Side-chain swaps in an antibody Fv directed at a bacterial cupin

The site on this target, a cupin from Acetobacteraceae, poses a problem of mixed chemistry. Its strands present leucines and aromatic rings, while acidic and basic side chains lie among them and on the adjoining loops. A binder has to cover nonpolar surface while supplying partners for the charged and polar groups that it shields from water.

Target sequence: MTSKTTATHHTVIDRAELRVTEWRLEPAAATGHHRHDFDYLVVPLTTGVLRAVAANGTTETPLTPGKPYFRKAGVEHDVINAGAAPLAFLEIELKDRPG

Starting Fv: VH: QVQLVQSGAEVKKPGSSVKVSCKASGGISRRNILSWVRQAPGQGLEWMGGIILLLGMINYAQKFQGRVTITADESTSTAYMELSSLRSEDTAVYYCARDQSTADGDEMIWGQGTMVTVSS VL: DIQMTQSPSTLSASVGDRVTITCRASRDIADSLAWYQQKPGKAPKLLIYLADKLQSGVPSRFSGSGSGTEFTLTISSLQPDDFATYYCQQDQQFLLITFGGGTKVEIK

Modelled complex:
């Protein structure tokens, strides 16, 4: 049985329209299974590789500092640092304010 | 329900500009990306650029850099795409489209399209 | 920039056939892939989002699969209403969307 280290995070900004969370993952650390209720951006702070494990398969996304990528609400996965070095990124959730 | 209503068809001469409008019936969403996509007769879909007001960001496909300008006016709930230095190959239907995510799914809302014909 | 390569460009099929359309991304886009259906003179209609999630109101004969760089749209039993052109689309690049070249499904 492989011991699983949990990712750490802290909220940097939390406003009505968006939330910014900083995530840090040691090698093999994981966020835990979760579902995203909002569209979001990932802004890498370090070089690395994130492995997303979902019901429909496993994918790997390279992180390049300052090159953000976008994901839609409804993504459901567990996210793991697949690299050998610690990694960090910002998660920027774009909250919906239906009128 | 949100609808995107675009301005009417236009006939333009080469070298001129066209400005197509896209009015959102429920107001412009600040958090959703609004895109402009064109389709020449018999051809595929071609993304031209997009805007997201919440972040104050606009981006264009490289093919259109320098010729396309995307703007939005929140007070009138209207977005615009202007394409300059028109050529005959710019003859196409131009769509605005908006991503509308909800807890129950994702939905792309498309305008009805605006035919722009560029001819001598 | 991410290129989307869609195949085949044209596909002839009969009502009742199982139809498979493929889309390849030039780099890993995880599951950030959508499929659209377009009929002549109409705006595209979303069928599948996040690679395999069926949009509300879309018949269950449509399904999507794949992740990373290889993606498939399947119509399990083609119906007369399904003769159309299909496009894949990635949106993993922030504010930079790319469509595949399209697959026209024609009656055999």
């Amino acid at each position: 049985m492989t011991s699983k280290t949990t990712a750490t995070h802290h909220t940097v900004i939390d406003r009505a329209e968006l939330r910014v969370t900083e995530w840090r993952l040691e090698p093999a650390a994981a966020t835990g299974h979760h579902r995203h209720d909002f569209d979001y951006l990932v802004v890498p702070l370090t070089t690395g590789v994130l492995r997303a494990v979902a019901a429909n398969g496993t994918t790997e996304t390279p992180l390049t500092p300052g090159k953000p990528y976008f994901r839609k609400a409804g993504v459901e996965h567990d996210v793991i640092n697949a690299g050998a070095a610690p990694l960090a990124f910002l998660e920027i959730e774009l909250k919906d304010r239906p009128g | 329900q949100v609808q995107l209503v675009q301005s009417g068809a236009e006939v333009k001469k080469p070298g001129s500009s066209v400005k197509v409008s896209c009015k959102a019936s429920g107001g412009i969403s600040r958090r959703n990306i609004l895109s402009w996509v064109r389709q020449a007769p018999g051809q595929g879909l071609e993304w031209m650029g997009g805007i997201i007001l919440l972040l104050g960001m606009i981006n264009y496909a490289q093919k259109f850099q320098g010729r396309v300008t995307i703007t939005a006016d929140e007070s009138t709930s209207t977005a615009y795409m202007e394409l300059s230095s028109l050529r005959s190959e710019d003859t196409a239907v131009y769509y605005c489209a908006r991503d509308q995510s909800t807890a129950d799914g994702d939905e792309m809302i498309w305008g009805q399209g605006t035919m722009v014909t560029v001819s001598s | 920039d991410i290129q989307m390569t869609q195949s085949p460009s044209t596909l002839s099929a009969s009502v009742g056939d199982r139809v498979t359309i493929t889309c390849r991304a030039s780099r890993d886009i995880a599951d950030s892939l959508a499929w659209y259906q377009q009929k002549p003179g109409k705006a595209p209609k979303l069928l599948i989002y996040l690679a395999d999630k069926l949009q509300s109101g879309v018949p269950s004969r449509f399904s999507g699969s794949g992740s990373g760089t290889e993606f498939t749209l399947t119509i399990s039993s083609l119906q007369p209403d399904d003769f159309a052109t299909y496009y894949c689309q990635q949106d993993q690049q922030f504010l930079l969307i790319t469509f595949g070249g399209g697959t026209k499904v024609e009656i055999k």

All structures and outcomes here are computed predictions rather than measurements, and real binding may differ. Residues are numbered sequentially along each chain, not by an antibody convention.

In the starting model, heavy-chain R31 forms salt bridges with target D39 and D96, and heavy-chain L54 and L55 rest against target L94. Heavy-chain D99 and D106 join light-chain D91 around target K72, and light-chain D31 pairs with target R71. Light-chain Q92 and F94 lie along the strand bearing target Y69 and F70. Each variant makes one swap in the incumbent, the best design up to that point, and is compared with it.

1. When light-chain K53R is introduced into the starting design, predicted binding improves. The lysine, in CDR-L2, makes no lasting contact with the target, whereas the arginine hydrogen-bonds to the backbone of target G74. It also comes close to the like charge of target R35, so the bond appears to outweigh any repulsion. The swap is carried forward.

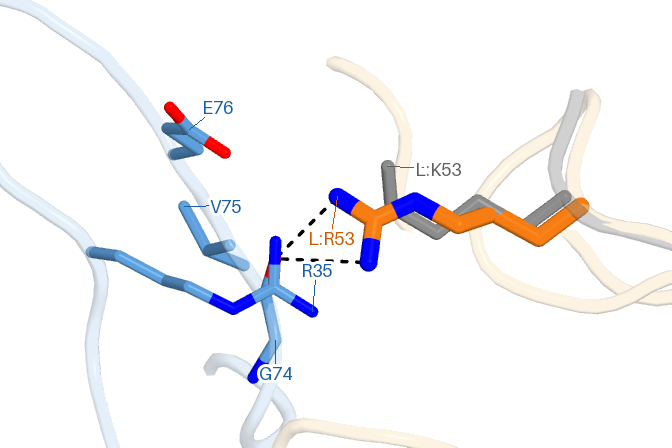
Light-chain K53R near target R35, G74, V75 and E76, with the old side chain in gray, the new one in orange and target residues in blue. The close-ups each come from a single predicted structure, whose polar contacts are dashed; some don't hold up in repeat predictions, and the text doesn't count them.

2. The light-chain R53I variant underperforms the incumbent in predicted binding. Arginine reaches the backbone of target G74, but with isoleucine the model finds no reliable placement. A branched hydrocarbon side chain cannot donate that hydrogen bond, which plausibly explains the loss. Arginine stays.

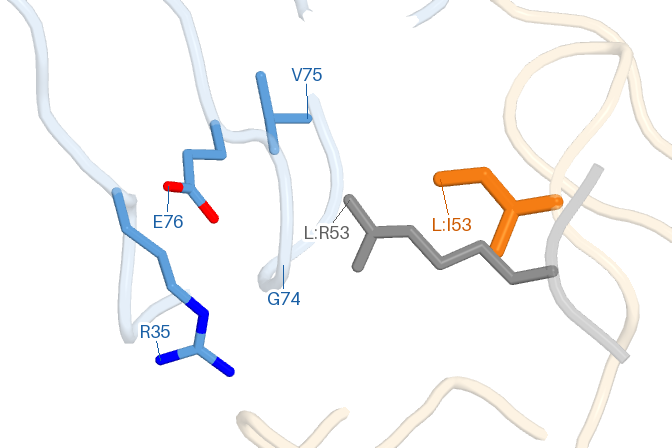
Light-chain R53I near target R35, G74, V75 and E76.

3. For heavy-chain R31K, the prediction is probably no real difference in affinity. In the incumbent, this CDR-H1 arginine lies against target L94, K95 and D96. Lysine keeps those contacts and forms a salt bridge with target D96. Either long, positive side chain seems to suit this acidic edge of the site, and the incumbent is retained.

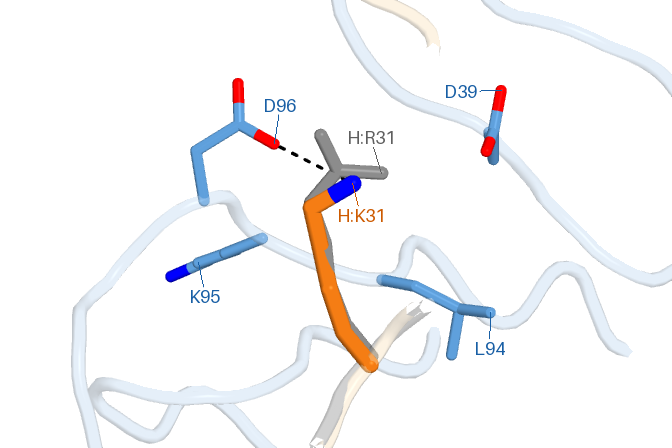
Heavy-chain R31K with target D39, L94, K95 and D96.

4. The heavy-chain L54Y variant is predicted to bind the target far worse. The CDR-H2 leucine nestles against target E17, L18 and L94, while the tyrosine variant has no dependable modelled arrangement. The larger, rigid ring may not fit where leucine does, although no specific clash is established. The swap is dropped.

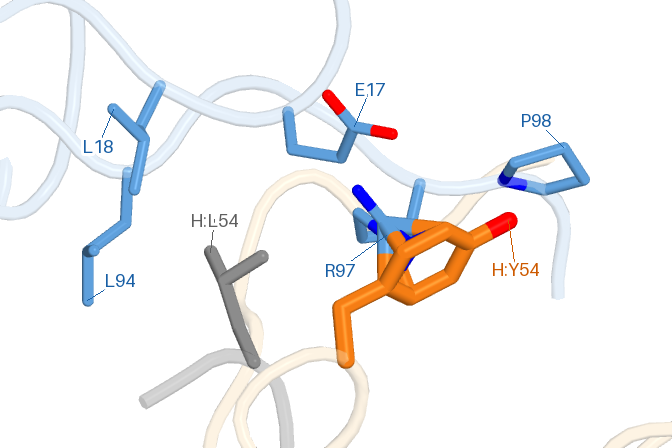
Heavy-chain L54Y with target E17, L18, L94, R97 and P98.

5. When heavy-chain L54K is introduced, computed binding is greatly weakened. The leucine's contacts with target E17, L18 and L94 give way to an uncertain placement. Lysine could in principle pair with the glutamate, but the result suggests that compact nonpolar contact beside the target leucines is worth more. Leucine is kept.

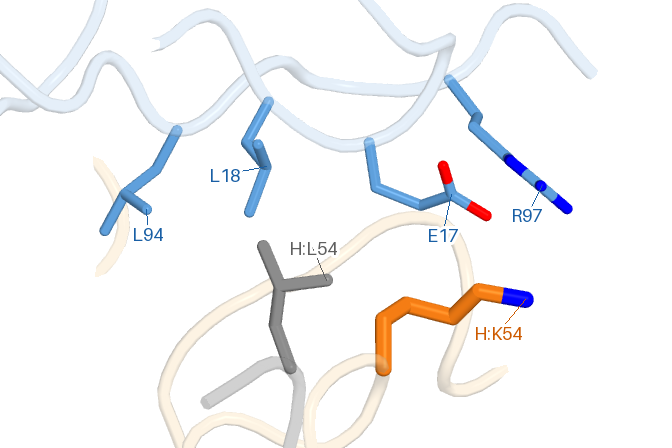
Heavy-chain L54K with target E17, L18, L94 and R97.

6. The light-chain Q92F variant far outperforms the incumbent in predicted binding. The CDR-L3 glutamine contributes only a backbone-to-backbone hydrogen bond with target F70. Phenylalanine preserves it and adds side-chain contact with target T61, Y69 and R71, whose methyl group, aromatic ring and long arm offer good surfaces for a phenyl ring. Elsewhere, light-chain D28 gains contact with target T59, light-chain D31 hydrogen-bonds to target N56, and light-chain S67, in the framework, bonds to the backbone of that same asparagine. The gain probably reflects both the local packing and a closer seating of the light chain. This variant, carrying K53R and Q92F, becomes the incumbent.

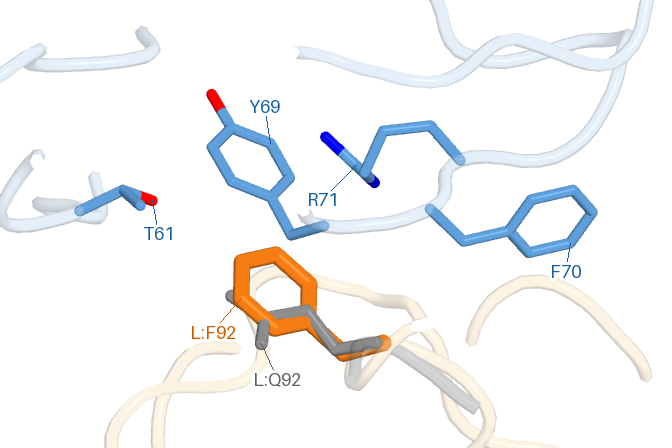
Light-chain Q92F with target T61, Y69, F70 and R71.

7. For heavy-chain D99I, the expected result is a large loss in affinity. The CDR-H3 aspartate forms a salt bridge with target K72, and the isoleucine variant cannot be positioned with any certainty. Removing the carboxylate is the likely cause, even though heavy-chain D106 and light-chain D91 remain. Aspartate stays.

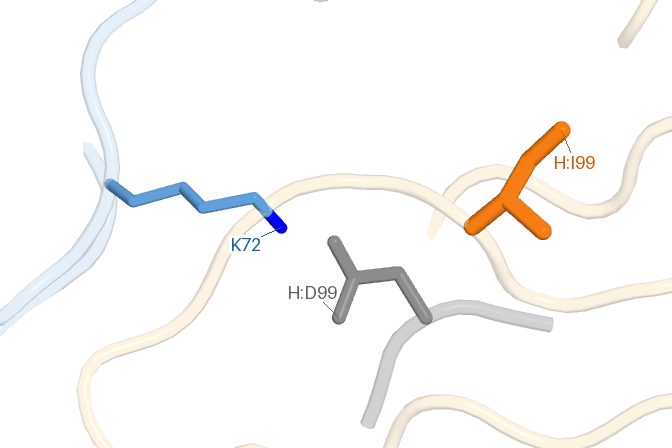
Heavy-chain D99I, laid onto the earlier design's pose, with target K72.

8. The heavy-chain L54N variant is modelled to bind much worse. Leucine here rests on target E17 and L18, whereas asparagine only grazes the glutamate. Heavy-chain R30 also loses its salt bridge with target E17, and heavy-chain L55 leaves target L94. New contacts, from heavy-chain I33 to target F70 and from light-chain D91 to target K72, do not compensate. Since asparagine is close to leucine in size, the position appears to need nonpolar character as well as fit. The incumbent stands.

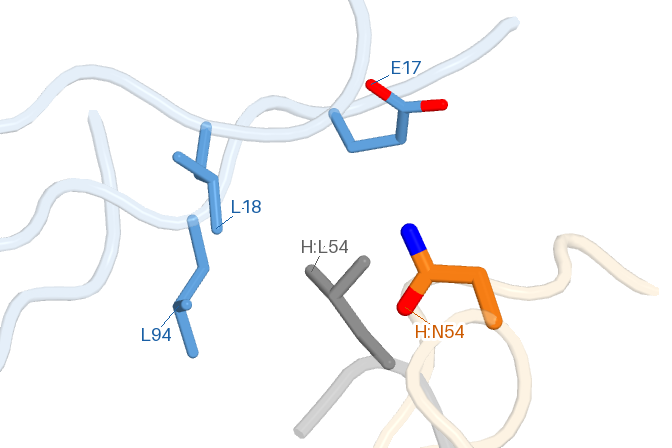
Heavy-chain L54N with target E17, L18 and L94.

9. When heavy-chain N32D is introduced, predicted binding is essentially unchanged. The CDR-H1 asparagine only brushes target D39, and the aspartate has no persistent partner. There seems to be little to lose, and the added charge may sit too far from the target's acid to matter. The swap is not adopted.

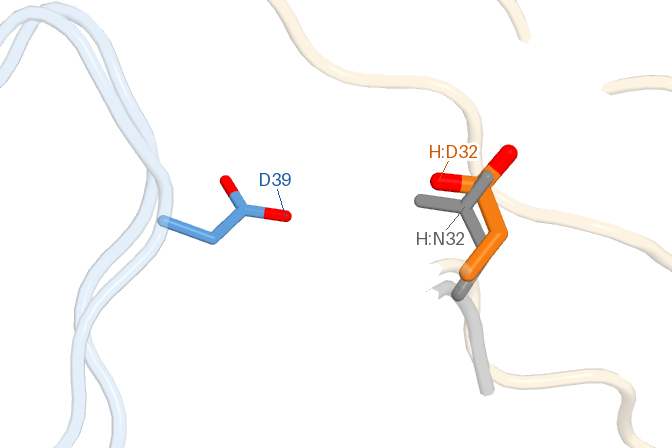
Heavy-chain N32D with target D39.

10. The heavy-chain D99L variant falls far below the incumbent in computed binding. Leucine cannot replace the salt bridge to target K72, and no well-defined arrangement emerges. That leucine and isoleucine fare alike despite their different branching points to the missing charge as the cause. Aspartate is again retained.

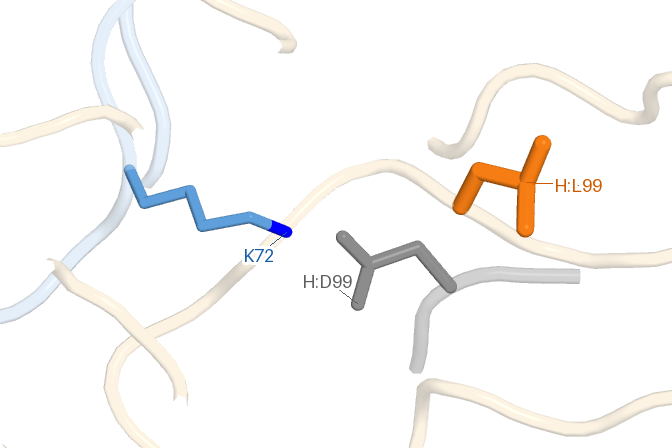
Heavy-chain D99L, laid onto the earlier design's pose, with target K72.

11. For heavy-chain R30K, the model suggests no real difference in affinity. The CDR-H1 arginine forms a salt bridge with target E17, while lysine makes only glancing contact with target R97. This ion pair appears dispensable, perhaps because water readily solvates both partners once they separate. The incumbent is unchanged.

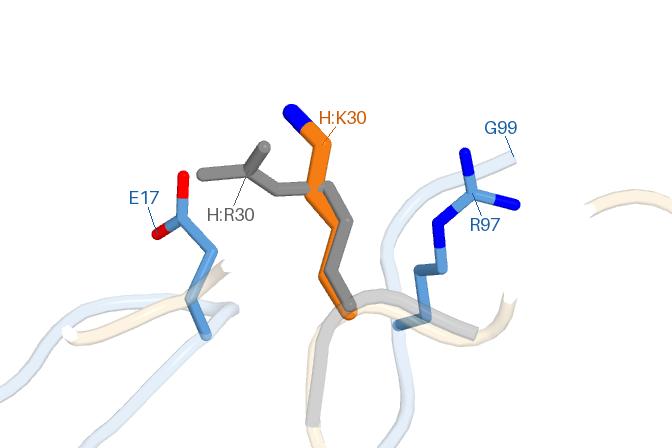
Heavy-chain R30K with target E17, R97 and G99.

12. The light-chain F94V variant is predicted to bind about as well. In CDR-L3, valine touches the same target residues as phenylalanine: L41, P68, Y69 and F70. Heavy-chain I33, L54 and L55 also gain contact with target F70, L94 and L41, respectively. A smaller hydrophobe seems adequate, possibly helped by these adjustments. Phenylalanine remains.

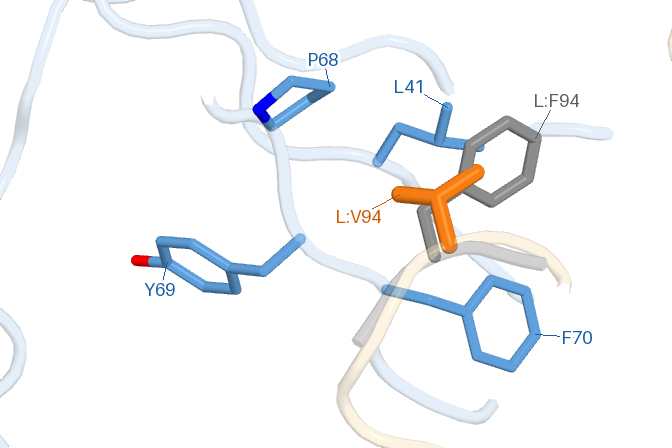
Light-chain F94V with target L41, P68, Y69 and F70.

13. When light-chain D91T is introduced, predicted binding is sharply weakened. The CDR-L3 aspartate lies against target F70 and forms a salt bridge with target K72, and threonine scarcely reaches either. Contacts also disappear between heavy-chain R30 and target E17, heavy-chain L54 and target L18, and light-chain D31 and target N56. A neutral hydroxyl is apparently a poor substitute for the carboxylate, whose pairing with the lysine may help seat both chains. The swap is dropped.

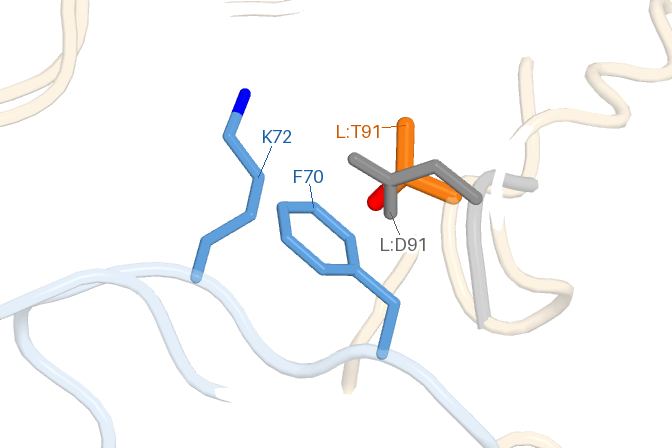
Light-chain D91T with target F70 and K72.

14. The heavy-chain L55F variant parallels the incumbent in modelled binding. The CDR-H2 leucine touches target L94, and phenylalanine extends that contact to target L41, while light-chain D91 loses its packing against target F70. These changes may offset each other. The position accepts a ring without evident benefit, and leucine is kept.

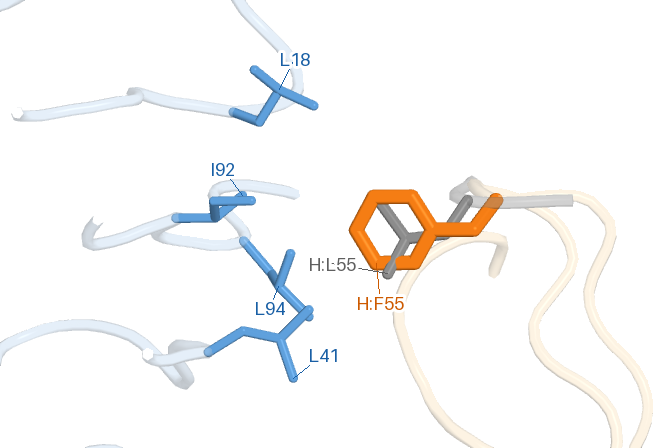
Heavy-chain L55F with target L18, L41, I92 and L94.

15. For light-chain D28N, predicted affinity is probably no different. The CDR-L1 aspartate rests on target T59 and hydrogen-bonds to the backbone of target E60. Asparagine keeps the backbone bond and trades the threonine contact for a hydrogen bond to target T61. Small size and hydrogen bonding seem to count for more than charge here. The incumbent stands.

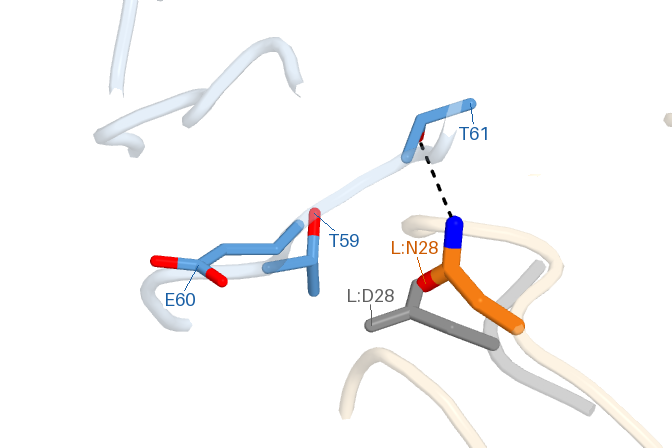
Light-chain D28N with target T59, E60 and T61.

16. The light-chain D28H variant is expected to bind worse. Histidine gives up target T59 and the E60 backbone, instead hydrogen-bonding to target T61 and lying against it and target P62. Heavy-chain L54 gains contact with target L94, but light-chain D31 and S67 lose their hydrogen bonds to target N56, and light-chain L50 parts from target G74. The bulkier ring may secure its own contacts by displacing the surrounding light chain. Aspartate stays.

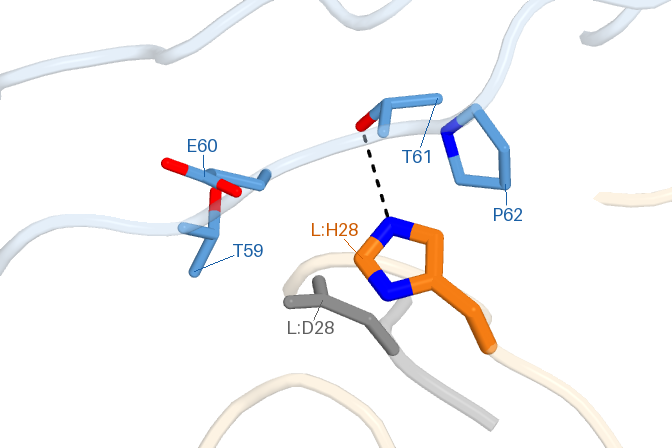
Light-chain D28H with target T59, E60, T61 and P62.

17. When light-chain R53W is introduced, computed binding is severely weakened. The arginine's bond to the backbone of target G74 is replaced by no trustworthy placement. Tryptophan can donate a hydrogen bond, but its bulky indole probably cannot reach in as a flexible arginine does. The swap is discarded.

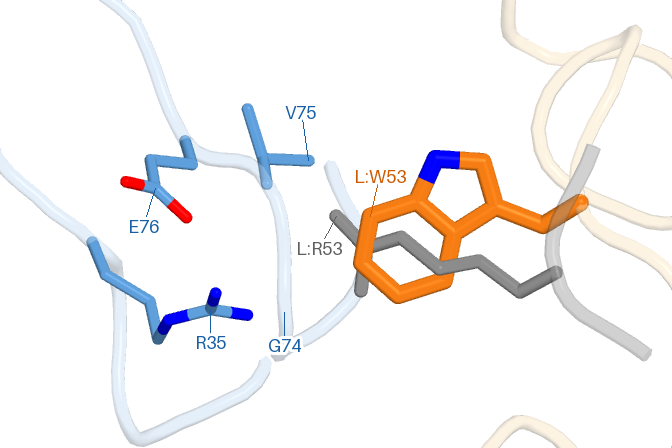
Light-chain R53W near target R35, G74, V75 and E76.

18. The light-chain R53Q variant underperforms the incumbent in predicted binding. Glutamine removes the like charge beside target R35, but it also loses the bond to target G74 and holds no other stable contact. Together with lysine, isoleucine and tryptophan, it suggests that neither charge, bulk nor polarity alone substitutes for arginine's reach and guanidinium group. Arginine is retained.

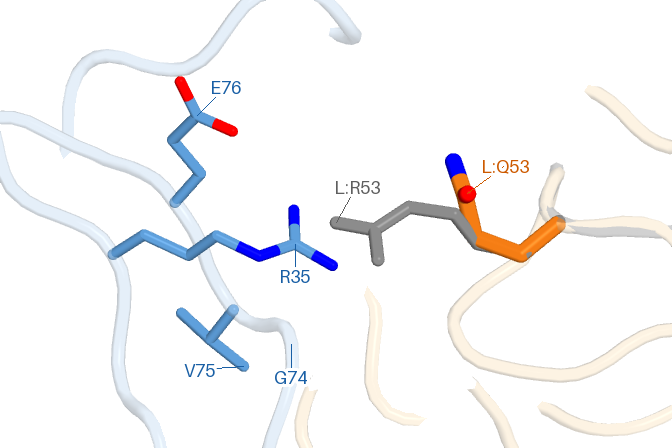
Light-chain R53Q near target R35, G74, V75 and E76.

The best design overall is variant 6, which carries light-chain K53R and Q92F. It is predicted to bind far better than the starting Fv, and its modelled interface is well defined.

Final Fv: VH: QVQLVQSGAEVKKPGSSVKVSCKASGGISRRNILSWVRQAPGQGLEWMGGIILLLGMINYAQKFQGRVTITADESTSTAYMELSSLRSEDTAVYYCARDQSTADGDEMIWGQGTMVTVSS VL: DIQMTQSPSTLSASVGDRVTITCRASRDIADSLAWYQQKPGKAPKLLIYLADRLQSGVPSRFSGSGSGTEFTLTISSLQPDDFATYYCQQDFQFLLITFGGGTKVEIK

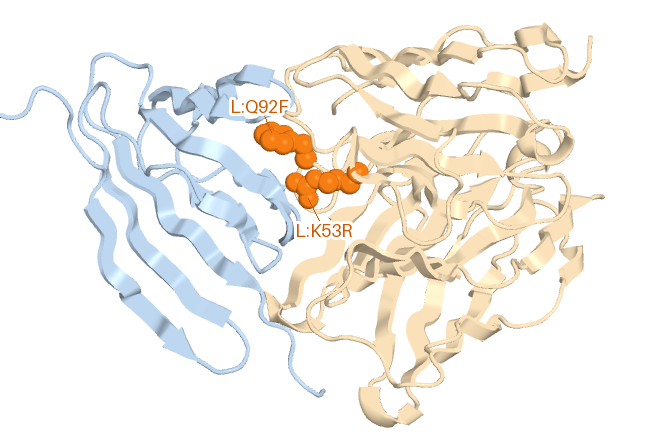
The whole final complex, with the target in pale blue, the binder in pale orange and the side chains from light-chain K53R and Q92F as orange spheres.

The predictions favor a binder that surrounds target K72 with carboxylates, notably heavy-chain D99 and light-chain D91; heavy-chain D106 shares that role but is untested. They also favor phenylalanine at light-chain 92 against target T61, Y69 and R71, leucine at heavy-chain 54 beside target E17 and L18, and arginine at light-chain 53 reaching the backbone of target G74.

Other positions allow more latitude in the models. Heavy-chain 30 and 31 take arginine or lysine, heavy-chain 32 and light-chain 28 take aspartate or asparagine, and heavy-chain 55 and light-chain 94 accept aliphatic or aromatic hydrophobes. The changes to avoid, on these predictions, are neutralizing the acids around target K72, placing a polar, charged or bulky side chain at heavy-chain 54, replacing the arginine at light-chain 53, and enlarging light-chain 28 to histidine.